Biochemist: Which surface of the target does the binder cover?

Structural biologist: A patch of helices and loops near the C-terminal end of a GST N-terminal domain-containing protein from unclassified Thalassotalea. Nothing here is measured: structures and binding outcomes alike come from computation.

Biochemist: The target sequence is MILYGSTTSPFVRRIRIFTHAIPVEFAVMDIFSGDGRKILMAKNPTLKVPFLVDDEVNVFDSRVIFRYITEKFELTPISWHQENALTLIDSISDSLVSMFLLSKSEIDTSDDKMFFNLQRQRAGQVFSELEKQCAAGDFAEWHYPSICLFCLLDWVQFRNMADISAHQHLLSFYRANAKREEVIDTDPRD

The starting minibinder, 85 residues long, is MSEIEEALEKHAKELKEDAKAIEELAKEIEKVLKRMKKRGNGNGNGKDRKELKRLVKKFKRNVRLFFLELKYFKKQMEELEKNRR

Modelled complex:
Amino acid sequence: MILYGSTTSPFVRRIRIFTHAIPVEFAVMDIFSGDGRKILMAKNPTLKVPFLVDDEVNVFDSRVIFRYITEKFELTPISWHQENALTLIDSISDSLVSMFLLSKSEIDTSDDKMFFNLQRQRAGQVFSELEKQCAAGDFAEWHYPSICLFCLLDWVQFRNMADISAHQHLLSFYRANAKREEVIDTDPRD
Amino acid sequence: MSEIEEALEKHAKELKEDAKAIEELAKEIEKVLKRMKKRGNGNGNGKDRKELKRLVKKFKRNVRLFFLELKYFKKQMEELEKNRR
Repeated sequence: MILYGSTTSPFVRRIRIFTHAIPVEFAVMDIFSGDGRKILMAKNPTLKVPFLVDDEVNVFDSRVIFRYITEKFELTPISWHQENALTLIDSISDSLVSMFLLSKSEIDTSDDKMFFNLQRQRAGQVFSELEKQCAAGDFAEWHYPSICLFCLLDWVQFRNMADISAHQHLLSFYRANAKREEVIDTDPRD
Repeated sequence: MSEIEEALEKHAKELKEDAKAIEELAKEIEKVLKRMKKRGNGNGNGKDRKELKRLVKKFKRNVRLFFLELKYFKKQMEELEKNRR
């Protein structure tokens, strides 16, 4: 069972952390050029990482990979409330990754444009909702949505995409989990 | 107002813990470097170089946590100053 991805993707990191104690090999690839790009184009029609290869089964994206592994190893599934929490995290992760890639494409995302304003408004609302859920104890356990939340919070700091210091409970959550072995082992900063 | 002051006290304790962790890691790094200096270019330095890399990674992480906490503390201090009017 091989997980393919980059070391800087928050979506790849979720699976690396989730499978820390499970026998999954991680194969690093450059998704933008060279042999890594060729493999990605051949095996994953979405052209995204992560993707998982398990013998004859090819699984993509991170949420489907989570469900595949959960079923294969008979792990506890997440609740409907936790599915909504994951949807919030995925929504803001997708928005901010898009803004990051636009900036990398030399587009001024600070400009007063409808699409950019929508992404900023969504990020603000979703961070506020995640702060409330964190305060209510929804991320007290280190379940898959908590792993995804940590990967988001660390990635926005790594890429300077958002400032989490305005959110007391998100900051406390981040600090409580920042020293875990699987978090240290997957740090994109090297 | 009382909530802001309670938050400031909590974050001051977190800053203190971060500073203590940074100091301890700096002491460990110094110890490894002194050990490597005594051995010179021998095979024993391979294990020490691996340990040094791990300690520096932990050091950088704790420094990042400290500055994150300090940033939040500064924002709460600004809110406290605003509410004095």

The first trial combines L65H, K71A and Y72F in the binder's second helix. What happens?

Structural biologist: The modelled interface deteriorates, and the binder cannot be placed reliably. In the parent sequence, L65 lies against target Y174, R175, A178 and K179, K71 pairs with target D163, and Y72 hydrogen-bonds to target Q168. Any of these mutations could be responsible.

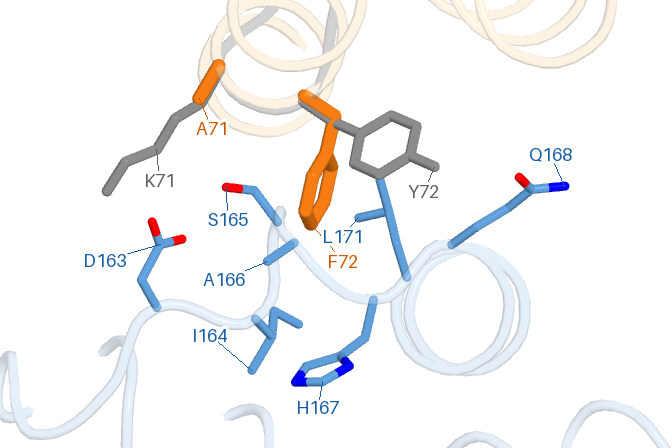
Y72F and K71A overlaid on the parent's pose near target D163 and Q168, with old side chains gray, new ones orange and target residues blue. Only one of the repeated predictions is pictured each time, with dashes for its possible hydrogen bonds; the text goes by what most predictions agree on, which may be fewer bonds.

Biochemist: What about K57V, E69F and K71R, in the same helix?

Structural biologist: The modelled interface holds level. V57 loses the lysine's hydrogen bond to the target's I184 backbone, and R71 lets go of D163. F69 trades a salt bridge with target R175 for contact with it and Y174. Gains and losses may cancel, and the parent stays.

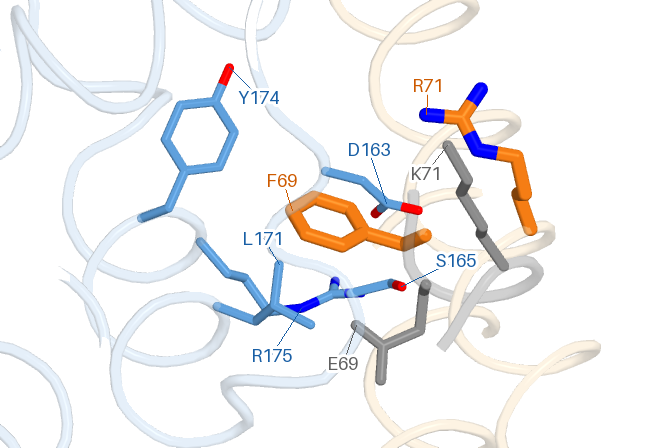
E69F and K71R near target D163, Y174 and R175.

Biochemist: And K16E, in the first helix?

Structural biologist: It makes no real difference to the modelled interface and is dropped. Neither side chain steadily touches the target.

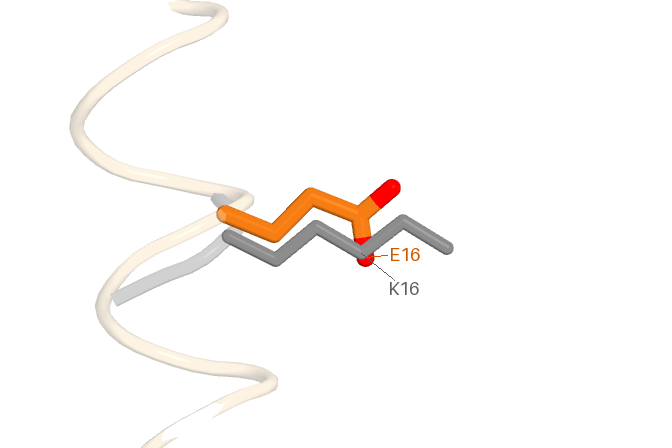
K16E, with no target residue close enough to draw.

Biochemist: What does Y72F do alone?

Structural biologist: The modelled interface is essentially unchanged, so Y72 stays. Phenylalanine loses the hydrogen bond to target Q168 but still rests against it, S165 and L171. The hydroxyl seems dispensable, which points to L65H, K71A or the combination in the first trial.

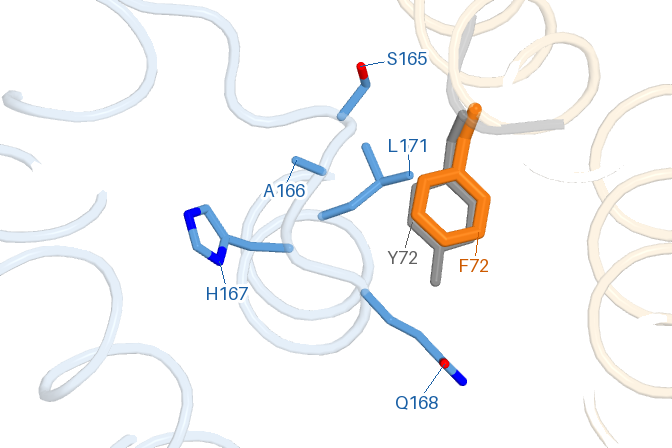
Y72F beside target S165, Q168 and L171.

Biochemist: How about Q76Y, further along that helix?

Structural biologist: The modelled interface improves, and this becomes the parent sequence. Glutamine made no steady contact, whereas the longer tyrosine hydrogen-bonds to the target's S165 backbone and Q168. Binder K10 and H11 now bond to Q168 too, probably helping both helices anchor there.

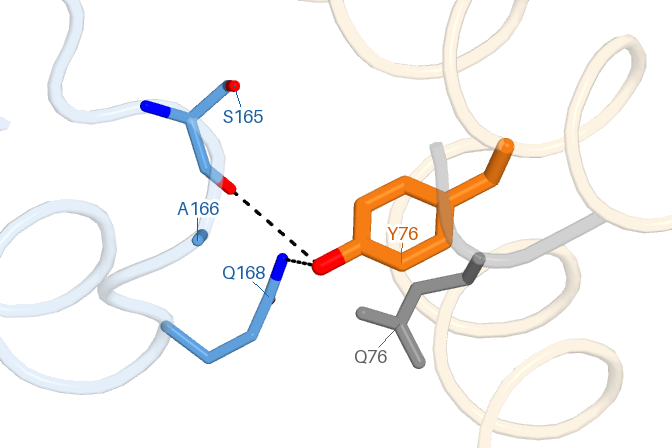
Q76Y near target S165, A166 and Q168.

Biochemist: Then A7Q with K10G, in the first helix?

Structural biologist: The modelled interface deteriorates sharply, leaving no trustworthy pose. A7 only grazed target Q168, but K10 hydrogen-bonded to Q168 and S172. Glycine removes that side chain and tends to destabilize helices, so it is the likelier cause, though neither mutation is isolated.

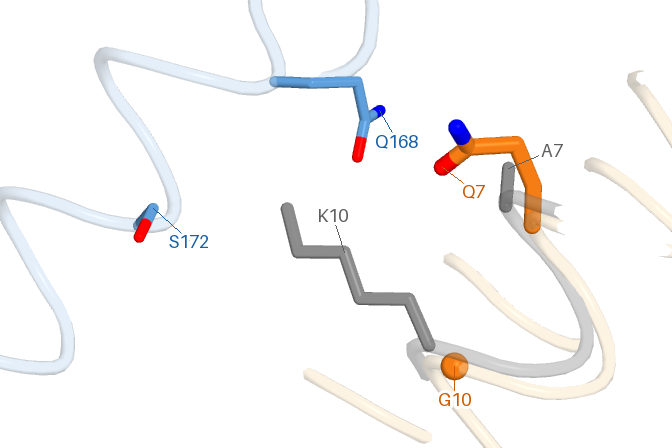
K10G and A7Q near target Q168 and S172.

Biochemist: What follows from K10R, D18E and R61F?

Structural biologist: Little changes in the modelled interface, and none is retained. R10 still bonds to target Q168, while E18 keeps the salt bridge to K179 but loses R175. In the second helix, F61 replaces a salt bridge to target D187 with contact along A178, I184 and D187, apparently an even exchange overall.

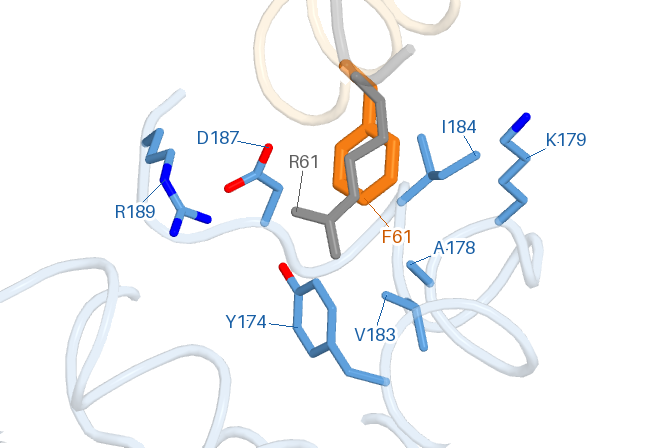
R61F beside target A178, I184 and D187.

Biochemist: And K10L, D18F and L68I?

Structural biologist: A large deterioration of the modelled interface, with the binder's placement uncertain. Leucine cannot make K10's side-chain hydrogen bonds, and phenylalanine cannot make D18's salt bridges to target R175 and K179. Isoleucine also reshapes the side chain that met target Q157 and Y174. The effects cannot be separated.

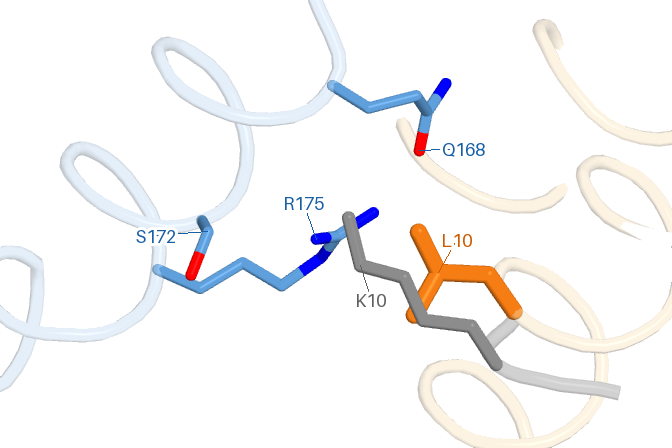
K10L near target Q168, S172 and R175.

Biochemist: What does E14N do in the first helix?

Structural biologist: The modelled interface improves greatly, and N14 is carried forward. Glutamate formed a salt bridge with target R175. Asparagine makes a side-chain hydrogen bond instead, keeping the backbone bond and close contact. A short, neutral amide may fit better beside that arginine.

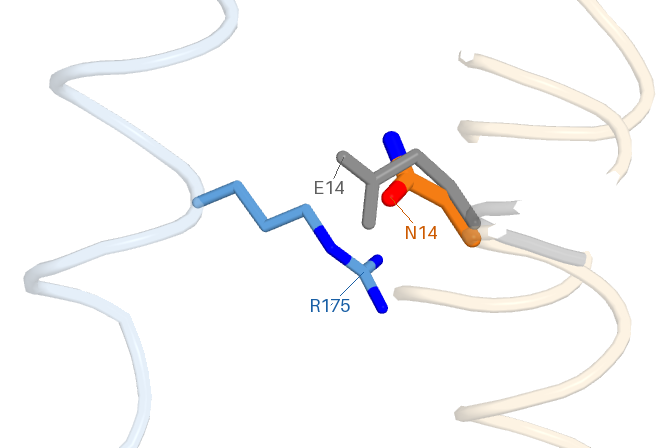
E14N beside target R175.

Biochemist: What about R35E, K58R and K71A together?

Structural biologist: They improve the modelled interface, and all enter the parent sequence. Binder positions 35 and 71 have no steady contact before or after, K71 having already left D163. In the second helix, K58 only brushed target I184, while R58 lies against it and bonds to the K179 backbone. That plausibly explains the gain without proving it.

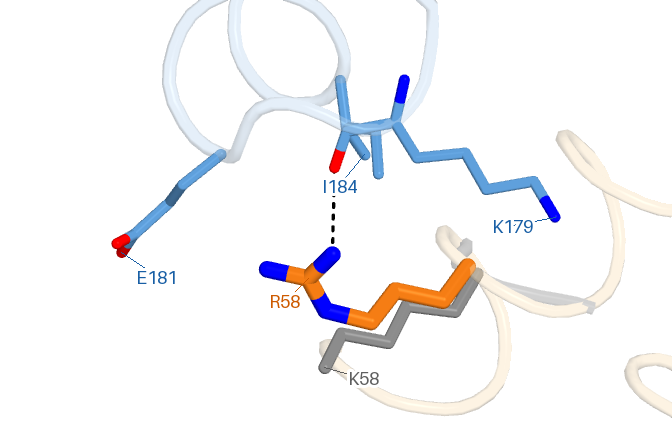
K58R near target K179, E181 and I184.

Biochemist: And N14D, N62D and Y72V?

Structural biologist: Here the modelled interface deteriorates, so they are discarded. D14 and, in the second helix, D62 replace hydrogen bonds with salt bridges to target R175 and K179, respectively. V72 still touches target S165 and L171, but with less bulk. The extra charge pairs either don't help or don't make up for the lost ring.

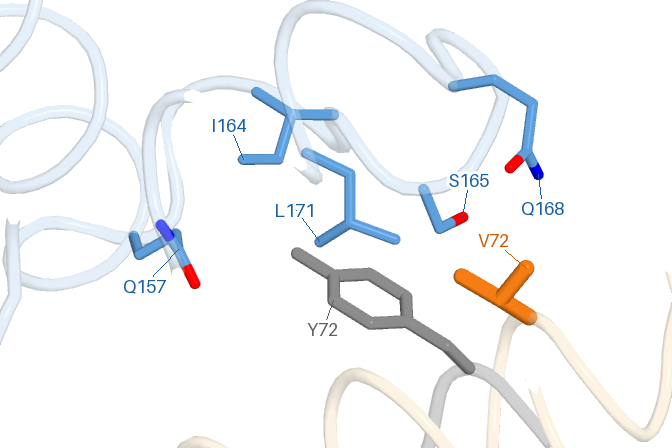
Y72V near target S165, Q168 and L171.

Biochemist: What if R61E reverses a charge?

Structural biologist: The modelled interface stays about the same, as does the parent. Position 61 loses its salt bridges to target D154 and D187, and now sits near D187 with like charge. However, binder R64 takes over the bonds to D154 and Y174, which may compensate.

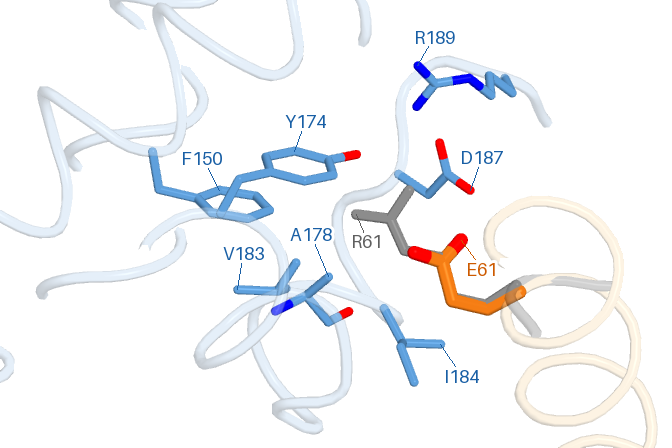
R61E near target Y174, I184 and D187.

Biochemist: And L68F, in the second helix?

Structural biologist: The modelled interface deteriorates badly. Phenylalanine keeps leucine's contacts with target Q157 and Y174 and adds L171, so the contacts don't explain it. The ring may be too bulky here, and L68 stays.

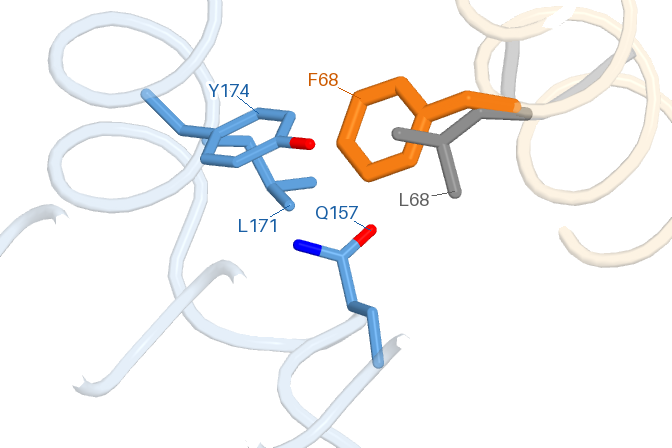
L68F against target Q157, L171 and Y174.

Biochemist: How does N14Q fare?

Structural biologist: It brings a steep deterioration in the modelled interface. Glutamine still touches target R175 but loses asparagine's hydrogen bonds, and binder E17 loses its salt bridge there. The extra methylene probably misplaces the amide, so N14 remains.

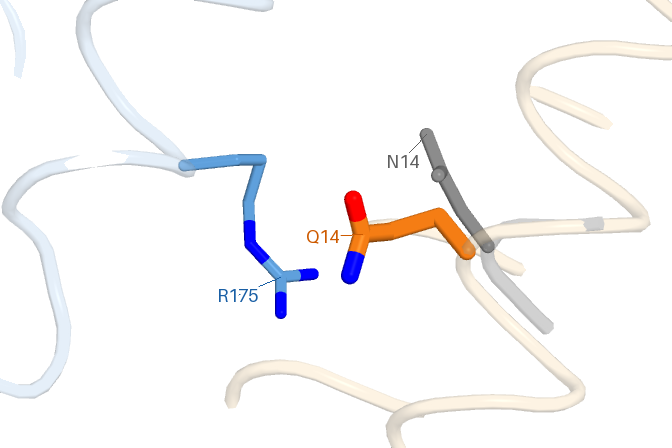
N14Q beside target R175.

Biochemist: What about A7Y with R61L?

Structural biologist: With these the modelled interface improves, and both are kept. Y7 rests against target Q168, which alanine scarcely reached. L61 gives up arginine's polar bonds and lies against target K179 and I184, while binder R64 picks up D154 and Y174. Moving a positive charge away from target R13 and R189 may help, but F61 and E61 did that without a gain, and neither mutation is tested alone.

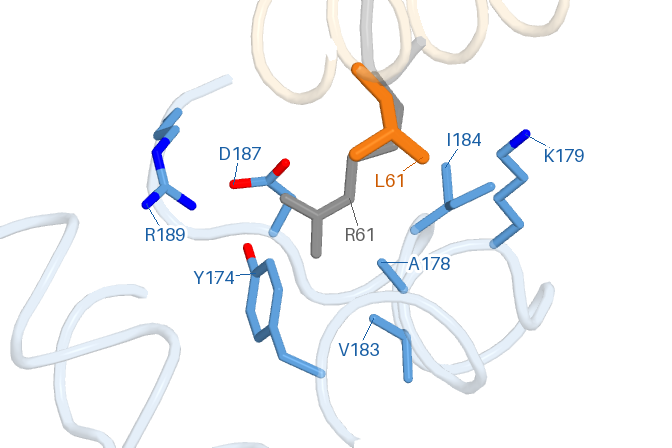
R61L near target A178, K179 and I184.

Biochemist: And Y72K?

Structural biologist: The modelled interface deteriorates, and tyrosine stays. Lysine bonds to the target's S165 and A166 backbone but loses tyrosine's bond to Q157, while binder K10 and H11 lose theirs to Q168. Together with the phenylalanine and valine variants, this suggests that position 72 favors an aromatic ring.

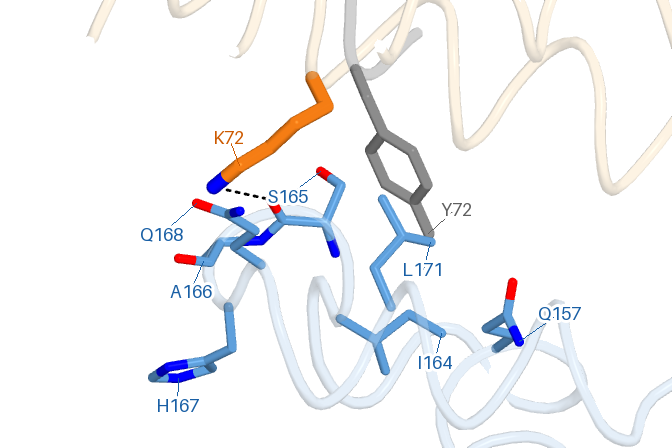
Y72K near target S165, A166, Q168 and L171.

Biochemist: What does K75R do, further along that helix?

Structural biologist: It leaves the modelled interface much as it was and is not adopted. Arginine keeps the hydrogen bond to target S165 and touches A166, perhaps offsetting the lost salt bridge to D163.

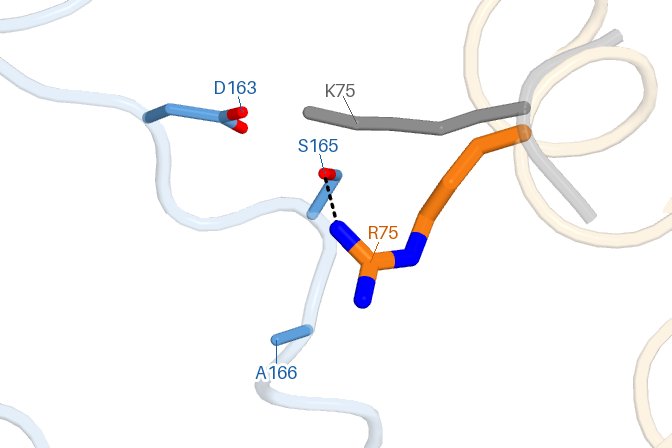
K75R near target D163, S165 and A166.

Biochemist: Which design is best overall?

Structural biologist: The one carrying A7Y, E14N, R35E, K58R, R61L, K71A and Q76Y. Its modelled interface is confident and far better than the starting one.

Its sequence is MSEIEEYLEKHAKNLKEDAKAIEELAKEIEKVLKEMKKRGNGNGNGKDRKELKRLVKRFKLNVRLFFLELAYFKKYMEELEKNRR

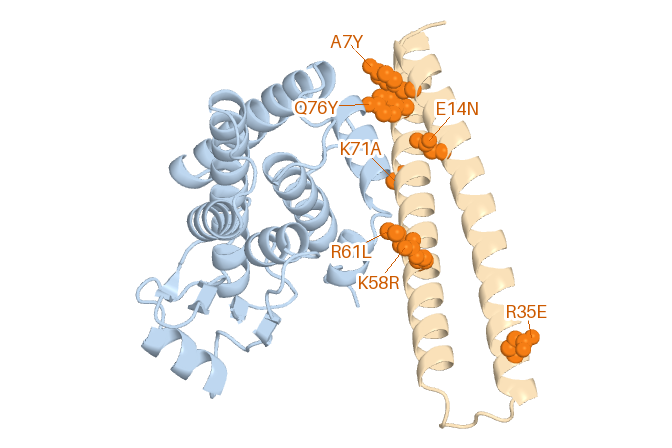
The final complex, with the target pale blue, the binder pale orange and side chains that differ from the start as orange spheres.

Biochemist: So what does this target want from a binder?

Structural biologist: The predictions favor polar partners around two target residues. R175 takes a short amide at binder position 14, supported by acidic E17, D18 and E69. Q168 takes hydrogen bonds from binder K10, H11 and Y76, with Y7 alongside.

They also favor leucine at binder position 68 and an aromatic ring at 72, by target Q157 and L171. Binder L61 and L65 cover the A178, K179 and I184 patch, although 61 tolerates varied side chains. Around these, binder R58, R64 and K75 pair with target E181, D154 and D187, and D163, respectively.

The predictions argue against glutamine or glutamate at 14, phenylalanine at 68 and lysine at 72. Glycine or leucine at 10 also looks risky, though both appear only alongside other mutations. More contacts or salt bridges alone do not ensure stronger predicted binding.